# Mutating a nanobody against a serine/threonine phosphatase

A tyrosine stood on one of the target's loops, offering a ring to pack against and a hydroxyl to hydrogen-bond with. The target was a protein-serine/threonine phosphatase, possibly a single domain of it, and the binder was a 126-residue nanobody.

Target sequence: MKGLFLTHCGQVRNHNEDAGGVFENKSKQPIAIIADGMGGHQAGDVASMLAVDNIKNRWEETEQVENTDEIEQWFQQTIKETNEQIFQKSQENKQLEGMGTTLVAVVIIGDSLTIAHIGDSRLYIARGSQVEQLTEDHSFVNELVKRGEITEGDAEVHPYKNYIIRALGTDAKVDTDVKTLTWQAGDRLLLCSDGLSDKLSQTELAQHITADNEMDEIGRQLVDLANQRGGEDNISLILITHDGSGSEAGEPA

Starting nanobody: QVQLQESGGGLVMTGGSLRLSCAVSGRTGSIKDIAWFRQAPGKEREFVSGMQWARSGPYSADSVKDRFTISRDKTKNTVYLQMNSLKPEDTAVYYCAAASQPNPWGLDKADGYDYWGQGTQVTVSS

A model of the two together, with the target as the first chain:
Amino acid sequence: MKGLFLTHCGQVRNHNEDAGGVFENKSKQPIAIIADGMGGHQAGDVASMLAVDNIKNRWEETEQVENTDEIEQWFQQTIKETNEQIFQKSQENKQLEGMGTTLVAVVIIGDSLTIAHIGDSRLYIARGSQVEQLTEDHSFVNELVKRGEITEGDAEVHPYKNYIIRALGTDAKVDTDVKTLTWQAGDRLLLCSDGLSDKLSQTELAQHITADNEMDEIGRQLVDLANQRGGEDNISLILITHDGSGSEAGEPA
Amino acid sequence: QVQLQESGGGLVMTGGSLRLSCAVSGRTGSIKDIAWFRQAPGKEREFVSGMQWARSGPYSADSVKDRFTISRDKTKNTVYLQMNSLKPEDTAVYYCAAASQPNPWGLDKADGYDYWGQGTQVTVSS
Repeated sequence: MKGLFLTHCGQVRNHNEDAGGVFENKSKQPIAIIADGMGGHQAGDVASMLAVDNIKNRWEETEQVENTDEIEQWFQQTIKETNEQIFQKSQENKQLEGMGTTLVAVVIIGDSLTIAHIGDSRLYIARGSQVEQLTEDHSFVNELVKRGEITEGDAEVHPYKNYIIRALGTDAKVDTDVKTLTWQAGDRLLLCSDGLSDKLSQTELAQHITADNEMDEIGRQLVDLANQRGGEDNISLILITHDGSGSEAGEPA
Repeated sequence: QVQLQESGGGLVMTGGSLRLSCAVSGRTGSIKDIAWFRQAPGKEREFVSGMQWARSGPYSADSVKDRFTISRDKTKNTVYLQMNSLKPEDTAVYYCAAASQPNPWGLDKADGYDYWGQGTQVTVSS
């Protein structure tokens, strides 16, 4: 497994409130994390950095983890505690009041992906020439689509398309979407903040991610294109490739 | 509590532009949503444009999306309504409003907003 994290402030914002990275526990099992911070003046970067740092530190303390139910429980507990820390800090410091962040994270154990997410940052999987979004945005328009009130196409141009209904750290409690699925050799993952996904369609993402190029070239092309199309928001992404070297490859299920 | 003060209204010719400002003070971290409403003579107060307070990005929702743009200056706790290509039908008193407990299904309803400014008059002449 090889991962690339890129982040860019964009063309309009004065600083970057996105945070993220790819980290490993004591047994070299990876976690990838992106958090898109929000709030008043500079509070968003405090929230996103707290989210990434706490989750990173908690993952780095683990040793070899094999059971995906255990990983799901770890996400639920770790994110609950992270939410409490961000929320408490916001209550203790008026300058941070109202801060919060999105979160999208994945733990990779061989052919298993365990995903946790809150908000509208996204995880995509690319296979062959196709791309699928694995997360469901916690957004008002996505709720309308699920209720059958509008189409997915209507949601993309909806006046409230950027209205999120769930974020990490903004309330004393938060619900986290956690699920486990599989991936295979040749698959690629893209984690991103909305600075990328607002500028490139799923079809365009598929074209770049599935191309026969190096990951760092793909990543630079995606960031450059988002910036060419206005770059109004911070732009962050993680690209990950399944190389077929999973440690569990020889074990029967 | 939260206090809202609008400014920037006035008289403008058809096709002109105005930028309204809403200065936000008090417990600004308690605000979840902020919006502009307007009330023309003899009409009910109607929604114009809104945004989530924390996100303050370019993807604000509004009913006049092609001509009016809501935005926020995080450093000054000020919200703007940039109004372009103004028409006589845009003549109204414009209000800034904030919600601490918004209902996403009622973001365009005045009764969902806890705090209101005094309003600023915009008059668009032929």

That tyrosine was target Tyr163, and the surrounding site included a cluster of aspartates (Asp36, Asp120 and Asp194) and a helix bearing Phe140 and Arg147. Numbering runs sequentially along each chain and follows no antibody scheme. Every structure and outcome here was computed, so each is a model's prediction and none is a measurement. Each mutant was built from, and compared with, the reference: the best nanobody up to that point.

## p.Ala54Leu

The p.Ala54Leu mutant was predicted to bind about as well as the reference and was set aside. In CDR2, alanine had packed against target Met38 and formed a backbone hydrogen bond with Gly39. Leucine kept Met38 and reached Thr170, but that bond was missing, and binder Gln52 stopped packing against target Ile164. Gains and losses may have cancelled.

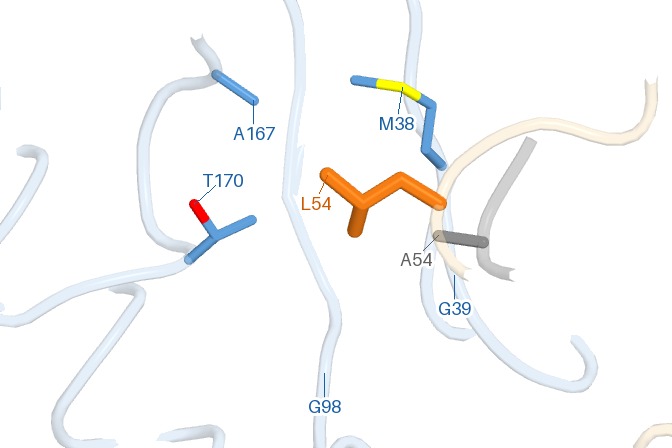
The p.Ala54Leu site, with the old side chain in gray, the new one in orange and target residues, including Met38, Gly39 and Thr170, in blue. The close-ups each come from a single predicted structure, whose polar contacts are dashed; the text goes by what most predictions agree on, which may be fewer bonds.

## p.Arg27Glu + p.Ser30Thr

Combining p.Arg27Glu + p.Ser30Thr made no appreciable difference in silico, so the reference stayed. In CDR1, Arg27 had only grazed target Glu97, and Ser30 had no stable partner. Neither replacement found one, which probably explains why even a charge reversal mattered so little.

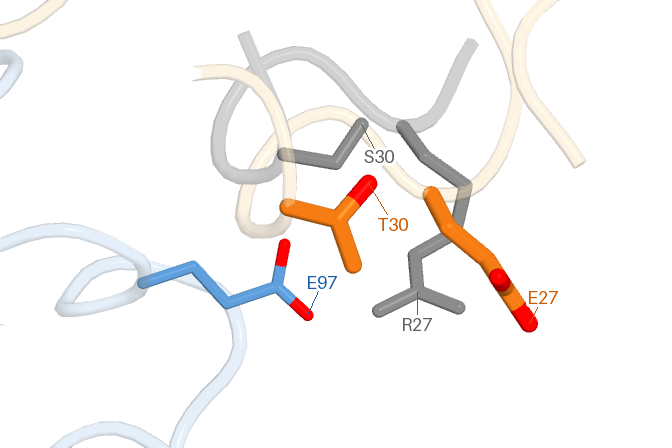
The p.Arg27Glu + p.Ser30Thr mutations, shown with target Glu97.

## p.Arg55Met

With p.Arg55Met, the nanobody was a poorer predicted binder and was dropped. This CDR2 arginine had formed salt bridges with target Asp36, Asp120 and Asp194 while packing against Met38 and Ile164. Methionine is also long and flexible, but has no charge to offer the aspartates. The mutant could not be placed reliably on the target, suggesting that the salt bridges had anchored the complex.

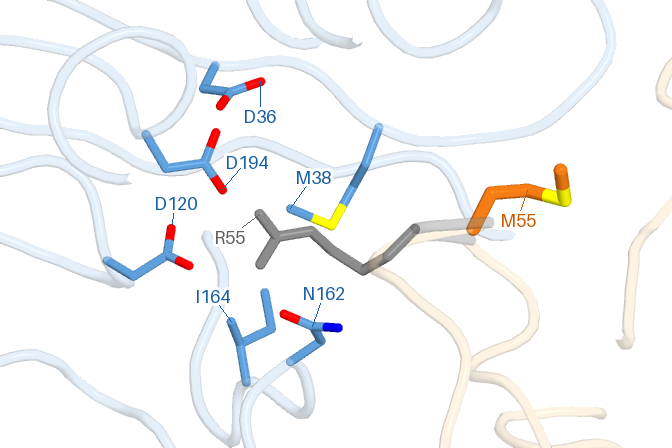
The p.Arg55Met site beside target Asp36, Asp120, Asp194, Met38 and Ile164.

## p.Gly29Tyr + p.Asp33Tyr

The CDR1 pair p.Gly29Tyr + p.Asp33Tyr underperformed in silico and was discarded. Gly29 had lightly brushed target Glu97 and Gly98, while Asp33 had packed against and hydrogen-bonded to Tyr163. The mutant's position on the target was uncertain. Crowding by either new ring, or loss of the aspartate's hydrogen bond, could have been responsible.

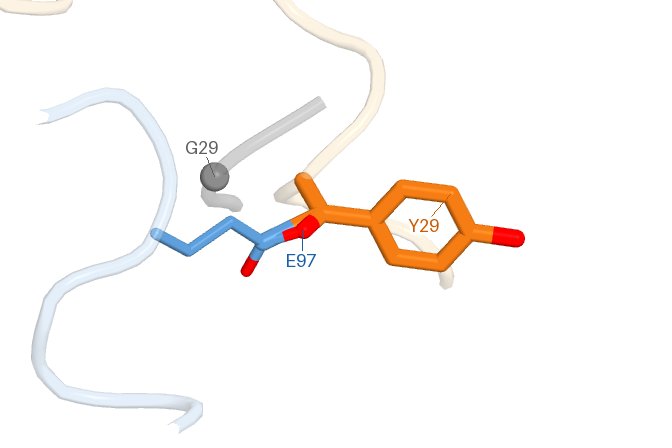
The p.Gly29Tyr site with target Glu97.

## p.Pro104Val + p.Trp105Glu

By the score, p.Pro104Val + p.Trp105Glu was level with the reference, which it did not replace. In CDR3, valine preserved proline's contact with target Phe140 and added Ile165. Tryptophan had lain against target Phe140, Glu143 and Arg147, whereas glutamate touched only Arg147, forming a salt bridge. The new contacts may have offset the loss of the broad ring.

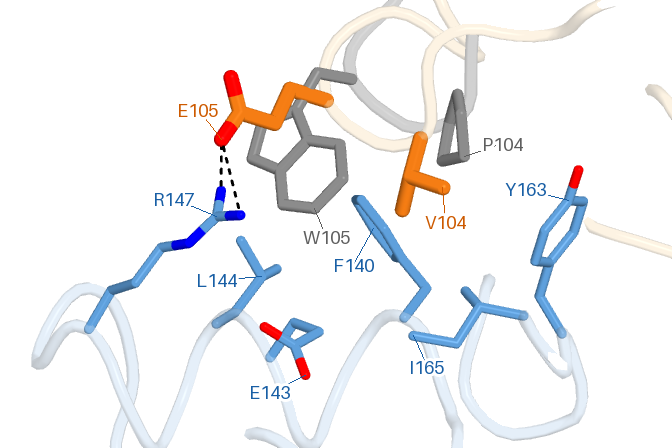
The p.Pro104Val + p.Trp105Glu mutations near target Phe140, Glu143, Arg147 and Ile165.

## p.Tyr59Trp + p.Pro102Leu

The p.Tyr59Trp + p.Pro102Leu mutant was a better predicted binder and became the reference. Tyr59 in CDR2 had scarcely reached target Pro159, and Pro102 in CDR3 had only skimmed Tyr163. Now tryptophan packed against target Tyr160 and Tyr163, and leucine against Tyr163 and Ile165.

Binder Gln52 lost its packing with target Ile164, as did binder Trp105 with target Glu143. Covering more of the aromatic loop with hydrophobic side chains plausibly outweighed these losses, although the benefit could not be divided between the two mutations.

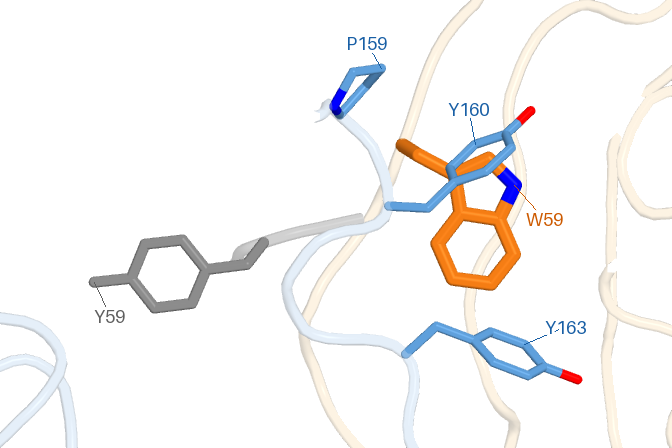
The p.Tyr59Trp site with target Pro159, Tyr160 and Tyr163, the old binder laid onto the new pose.

## p.Ala54Leu with Trp59 and Leu102

In this background, p.Ala54Leu outperformed the reference in silico and was carried forward. Leucine again packed against target Met38 and Thr170, but now also reached Ile164. Binder framework residue Lys74 lost both a salt bridge with target Glu17 and an unfavorable approach to Arg13.

The mutation had been neutral earlier, so its value depended on context. Perhaps leucine now covered the part of target Ile164 that binder Gln52 had already vacated.

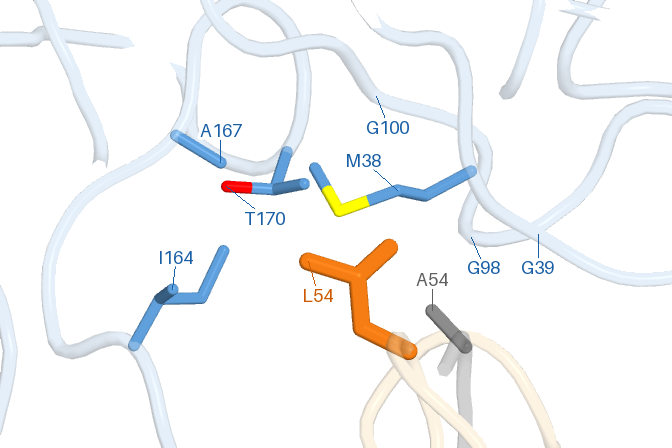
The p.Ala54Leu site among target Met38, Gly39, Ile164 and Thr170.

## p.Gly57Ser

Adding p.Gly57Ser gave a mutant that was predicted to bind better, and it took over as the reference. The CDR2 glycine had made no lasting contact, whereas serine packed against target Asn162. A small side chain may have filled a gap there, and serine's more restricted backbone could also have steadied the loop.

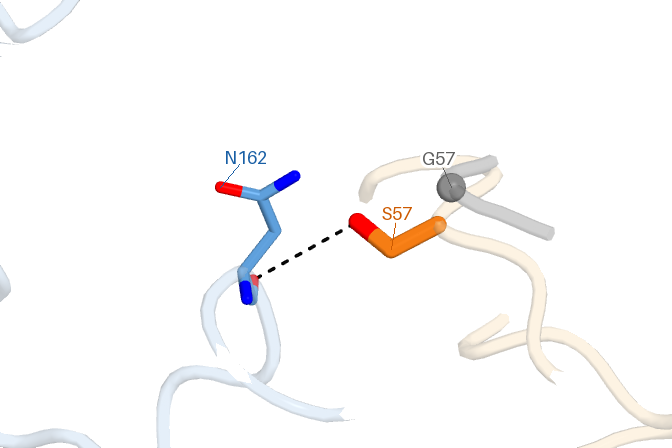
The p.Gly57Ser site next to target Asn162.

## p.Ser57Tyr + p.Pro104Met

The p.Ser57Tyr + p.Pro104Met mutant was inferior by the score and was not kept. Where serine had touched only target Asn162, tyrosine also packed against Pro159, Tyr160 and Tyr163 and hydrogen-bonded to the backbone of Pro159 and Lys161. Methionine retained proline's contact with target Phe140 but exchanged Tyr163 for Glu143. Binder Trp105 lost target Phe140, while binder Leu107 gained it.

The CDR3 rearrangement may have been costly, but neither mutation was tested alone. A richer set of contacts did not guarantee a better prediction.

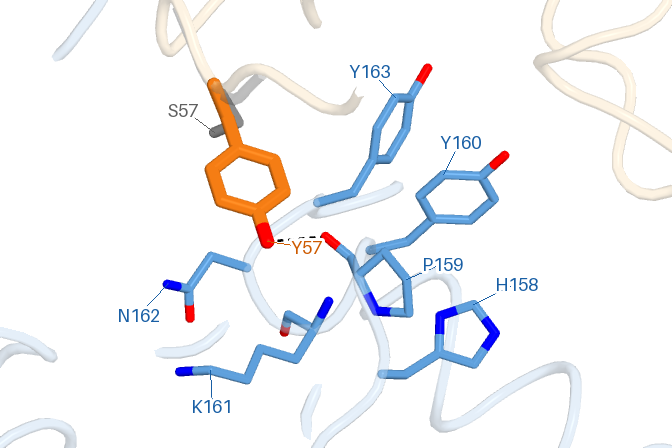
The p.Ser57Tyr site with target Pro159, Tyr160, Lys161, Asn162 and Tyr163.

## p.Gly26Asp

Predicted binding was essentially unchanged by p.Gly26Asp, and the reference stood. The CDR1 glycine's backbone had hydrogen-bonded to target Lys94, whereas aspartate sat near the like-charged Glu97. Binder Thr28 lost its hydrogen bond to target Glu97, while binder Lys74 gained bonds to the backbone of target Gly39 and Glu97, possibly compensating.

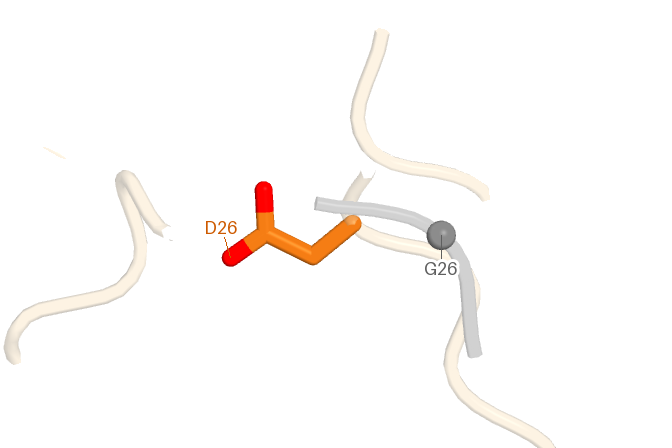
The p.Gly26Asp site, with no target residue close enough to be drawn.

## p.Trp59Val

The p.Trp59Val mutant was predicted to bind far worse and was rejected. Tryptophan had spanned target Tyr160 and Tyr163, but valine touched Pro159 and Tyr160. The damage extended to CDR3, where Pro104 lost target Phe140 and Tyr163 and Trp105 lost Phe140, although Leu107 gained a backbone hydrogen bond to target Tyr160.

Valine is hydrophobic too, so the likely shortfall was size and shape. Tryptophan's wide ring system seemed to support packing well beyond its own position.

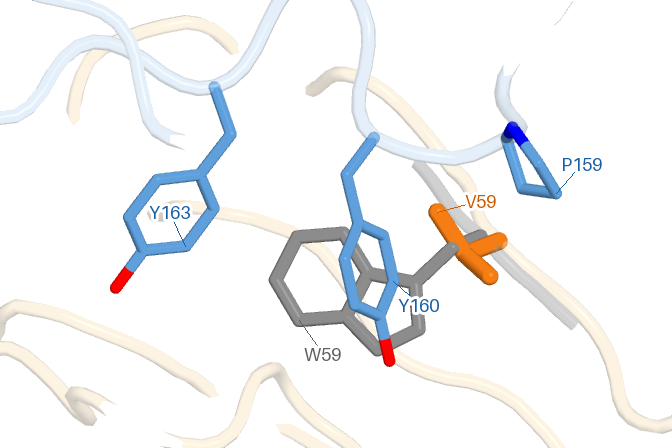
The p.Trp59Val site facing target Pro159, Tyr160 and Tyr163.

## p.Gly26Tyr

The p.Gly26Tyr mutant performed on a par with the reference in silico and was left behind. Glycine's bond to target Lys94 gave way to tyrosine packing against and hydrogen-bonding to Glu97. Binder Thr28 traded its hydrogen bond with target Glu97 for packing, and binder Lys74 again bonded to the backbone of target Gly39 and Glu97. With glycine, aspartate and tyrosine faring alike, this position appeared permissive.

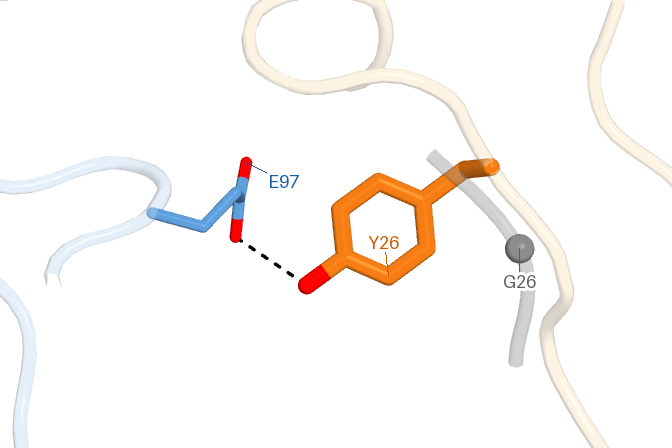
The p.Gly26Tyr site beside target Glu97.

## p.Gln52Thr + p.Leu54Phe

Together, p.Gln52Thr + p.Leu54Phe made a much poorer predicted binder, which was discarded. Gln52 had packed against target Tyr163 and hydrogen-bonded to the backbone of Ile164. Leu54 had nestled against target Met38, Ile164 and Thr170, its backbone bonded to Gly39 in the reference model. No dependable arrangement emerged for the mutant. Threonine may have been too short for glutamine's bond, phenylalanine too bulky for leucine's space, or both.

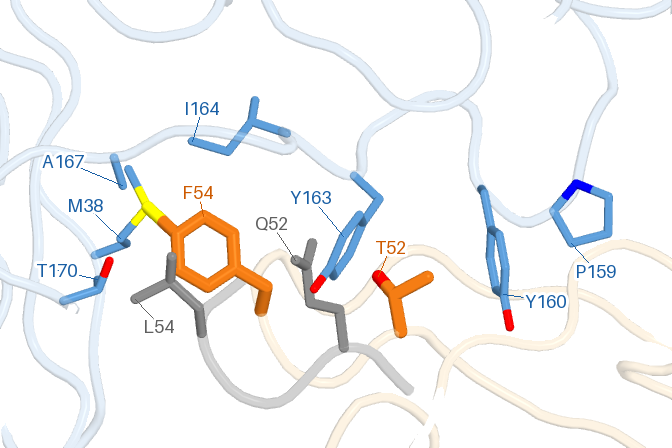
The p.Gln52Thr + p.Leu54Phe mutations near target Met38, Tyr163, Ile164 and Thr170.

## p.Ser57Thr + p.Pro104Thr

The p.Ser57Thr + p.Pro104Thr mutant was markedly inferior by the score and was not retained. Thr57 touched target Asn162 just as serine had. Thr104 kept target Phe140, swapped Tyr163 for Ile165 and hydrogen-bonded to Arg147. Binder Trp105 left target Phe140 and picked up Glu149, while binder Leu107 gained Phe140.

Trp105 had also left that ring in other weaker mutants, yet its replacement had been tolerated earlier. The contacts did not fully explain so large a drop.

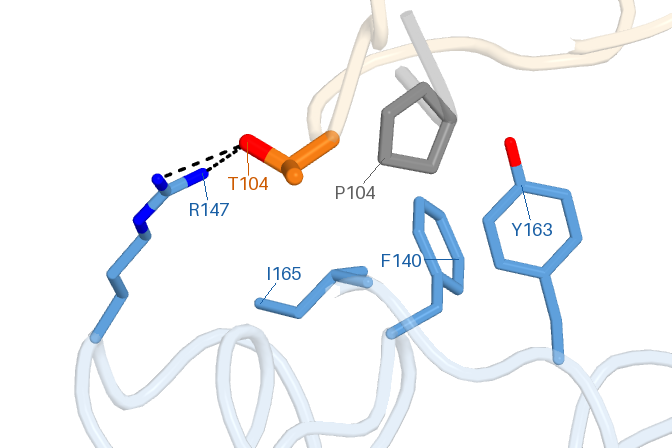
The p.Pro104Thr site with target Phe140, Arg147, Tyr163 and Ile165.

## p.Thr28Ile

The p.Thr28Ile mutant was neither a better nor a poorer predicted binder, so the reference remained. The CDR1 threonine had hydrogen-bonded to target Glu97, and isoleucine reached the same residue through its backbone. The hydroxyl therefore seemed dispensable.

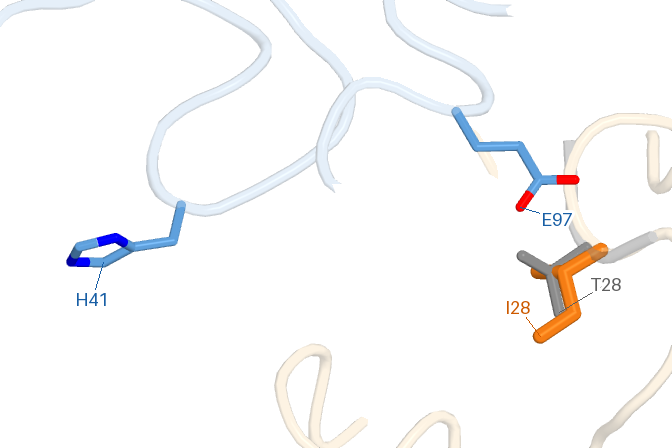
The p.Thr28Ile site near target His41 and Glu97.

## The final design and the target's preferences

The best design carried p.Ala54Leu + p.Gly57Ser + p.Tyr59Trp + p.Pro102Leu. It was predicted to bind far better than the starting nanobody, and its interface was modelled with confidence.

Final nanobody: QVQLQESGGGLVMTGGSLRLSCAVSGRTGSIKDIAWFRQAPGKEREFVSGMQWLRSSPWSADSVKDRFTISRDKTKNTVYLQMNSLKPEDTAVYYCAAASQLNPWGLDKADGYDYWGQGTQVTVSS

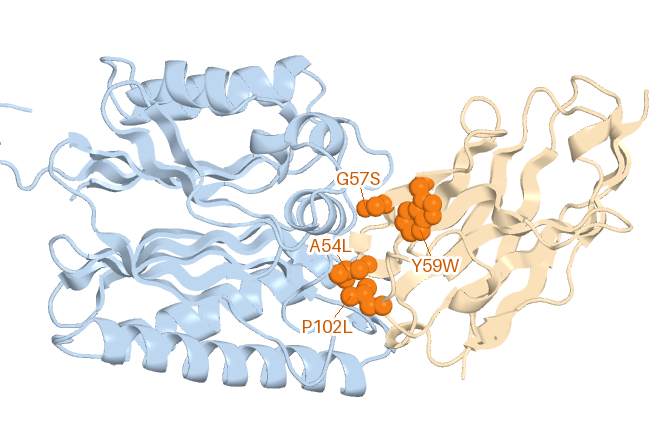
The whole final complex, with the target in pale blue, the binder in pale orange and side chains that differ from the start as orange spheres.

The predictions favored a positive anchor alongside broad hydrophobic packing. Binder Arg55 supplied the anchor, pairing with target Asp120 and Asp194 in the final model. Around target Tyr163, they favored a large aromatic at binder position 59, accompanied by leucine at 102. Once those were present, leucine suited position 54, against target Met38, Ile164 and Thr170, and a small serine suited position 57, beside target Asn162.

Binder Asp33 and Gln52 provided hydrogen bonds to the same target loop, while binder Pro104 and Trp105 covered target Phe140. These looked worth preserving, though they had only been changed in pairs. Binder positions 26, 27, 28 and 30 tolerated the substitutions tried but offered no predicted gain.

Above all, the predictions argued against removing the charge at binder position 55 or shrinking Trp59. They also disfavored the paired changes that put tyrosines at 29 and 33, altered 52 and 54, or enlarged Ser57 while replacing Pro104.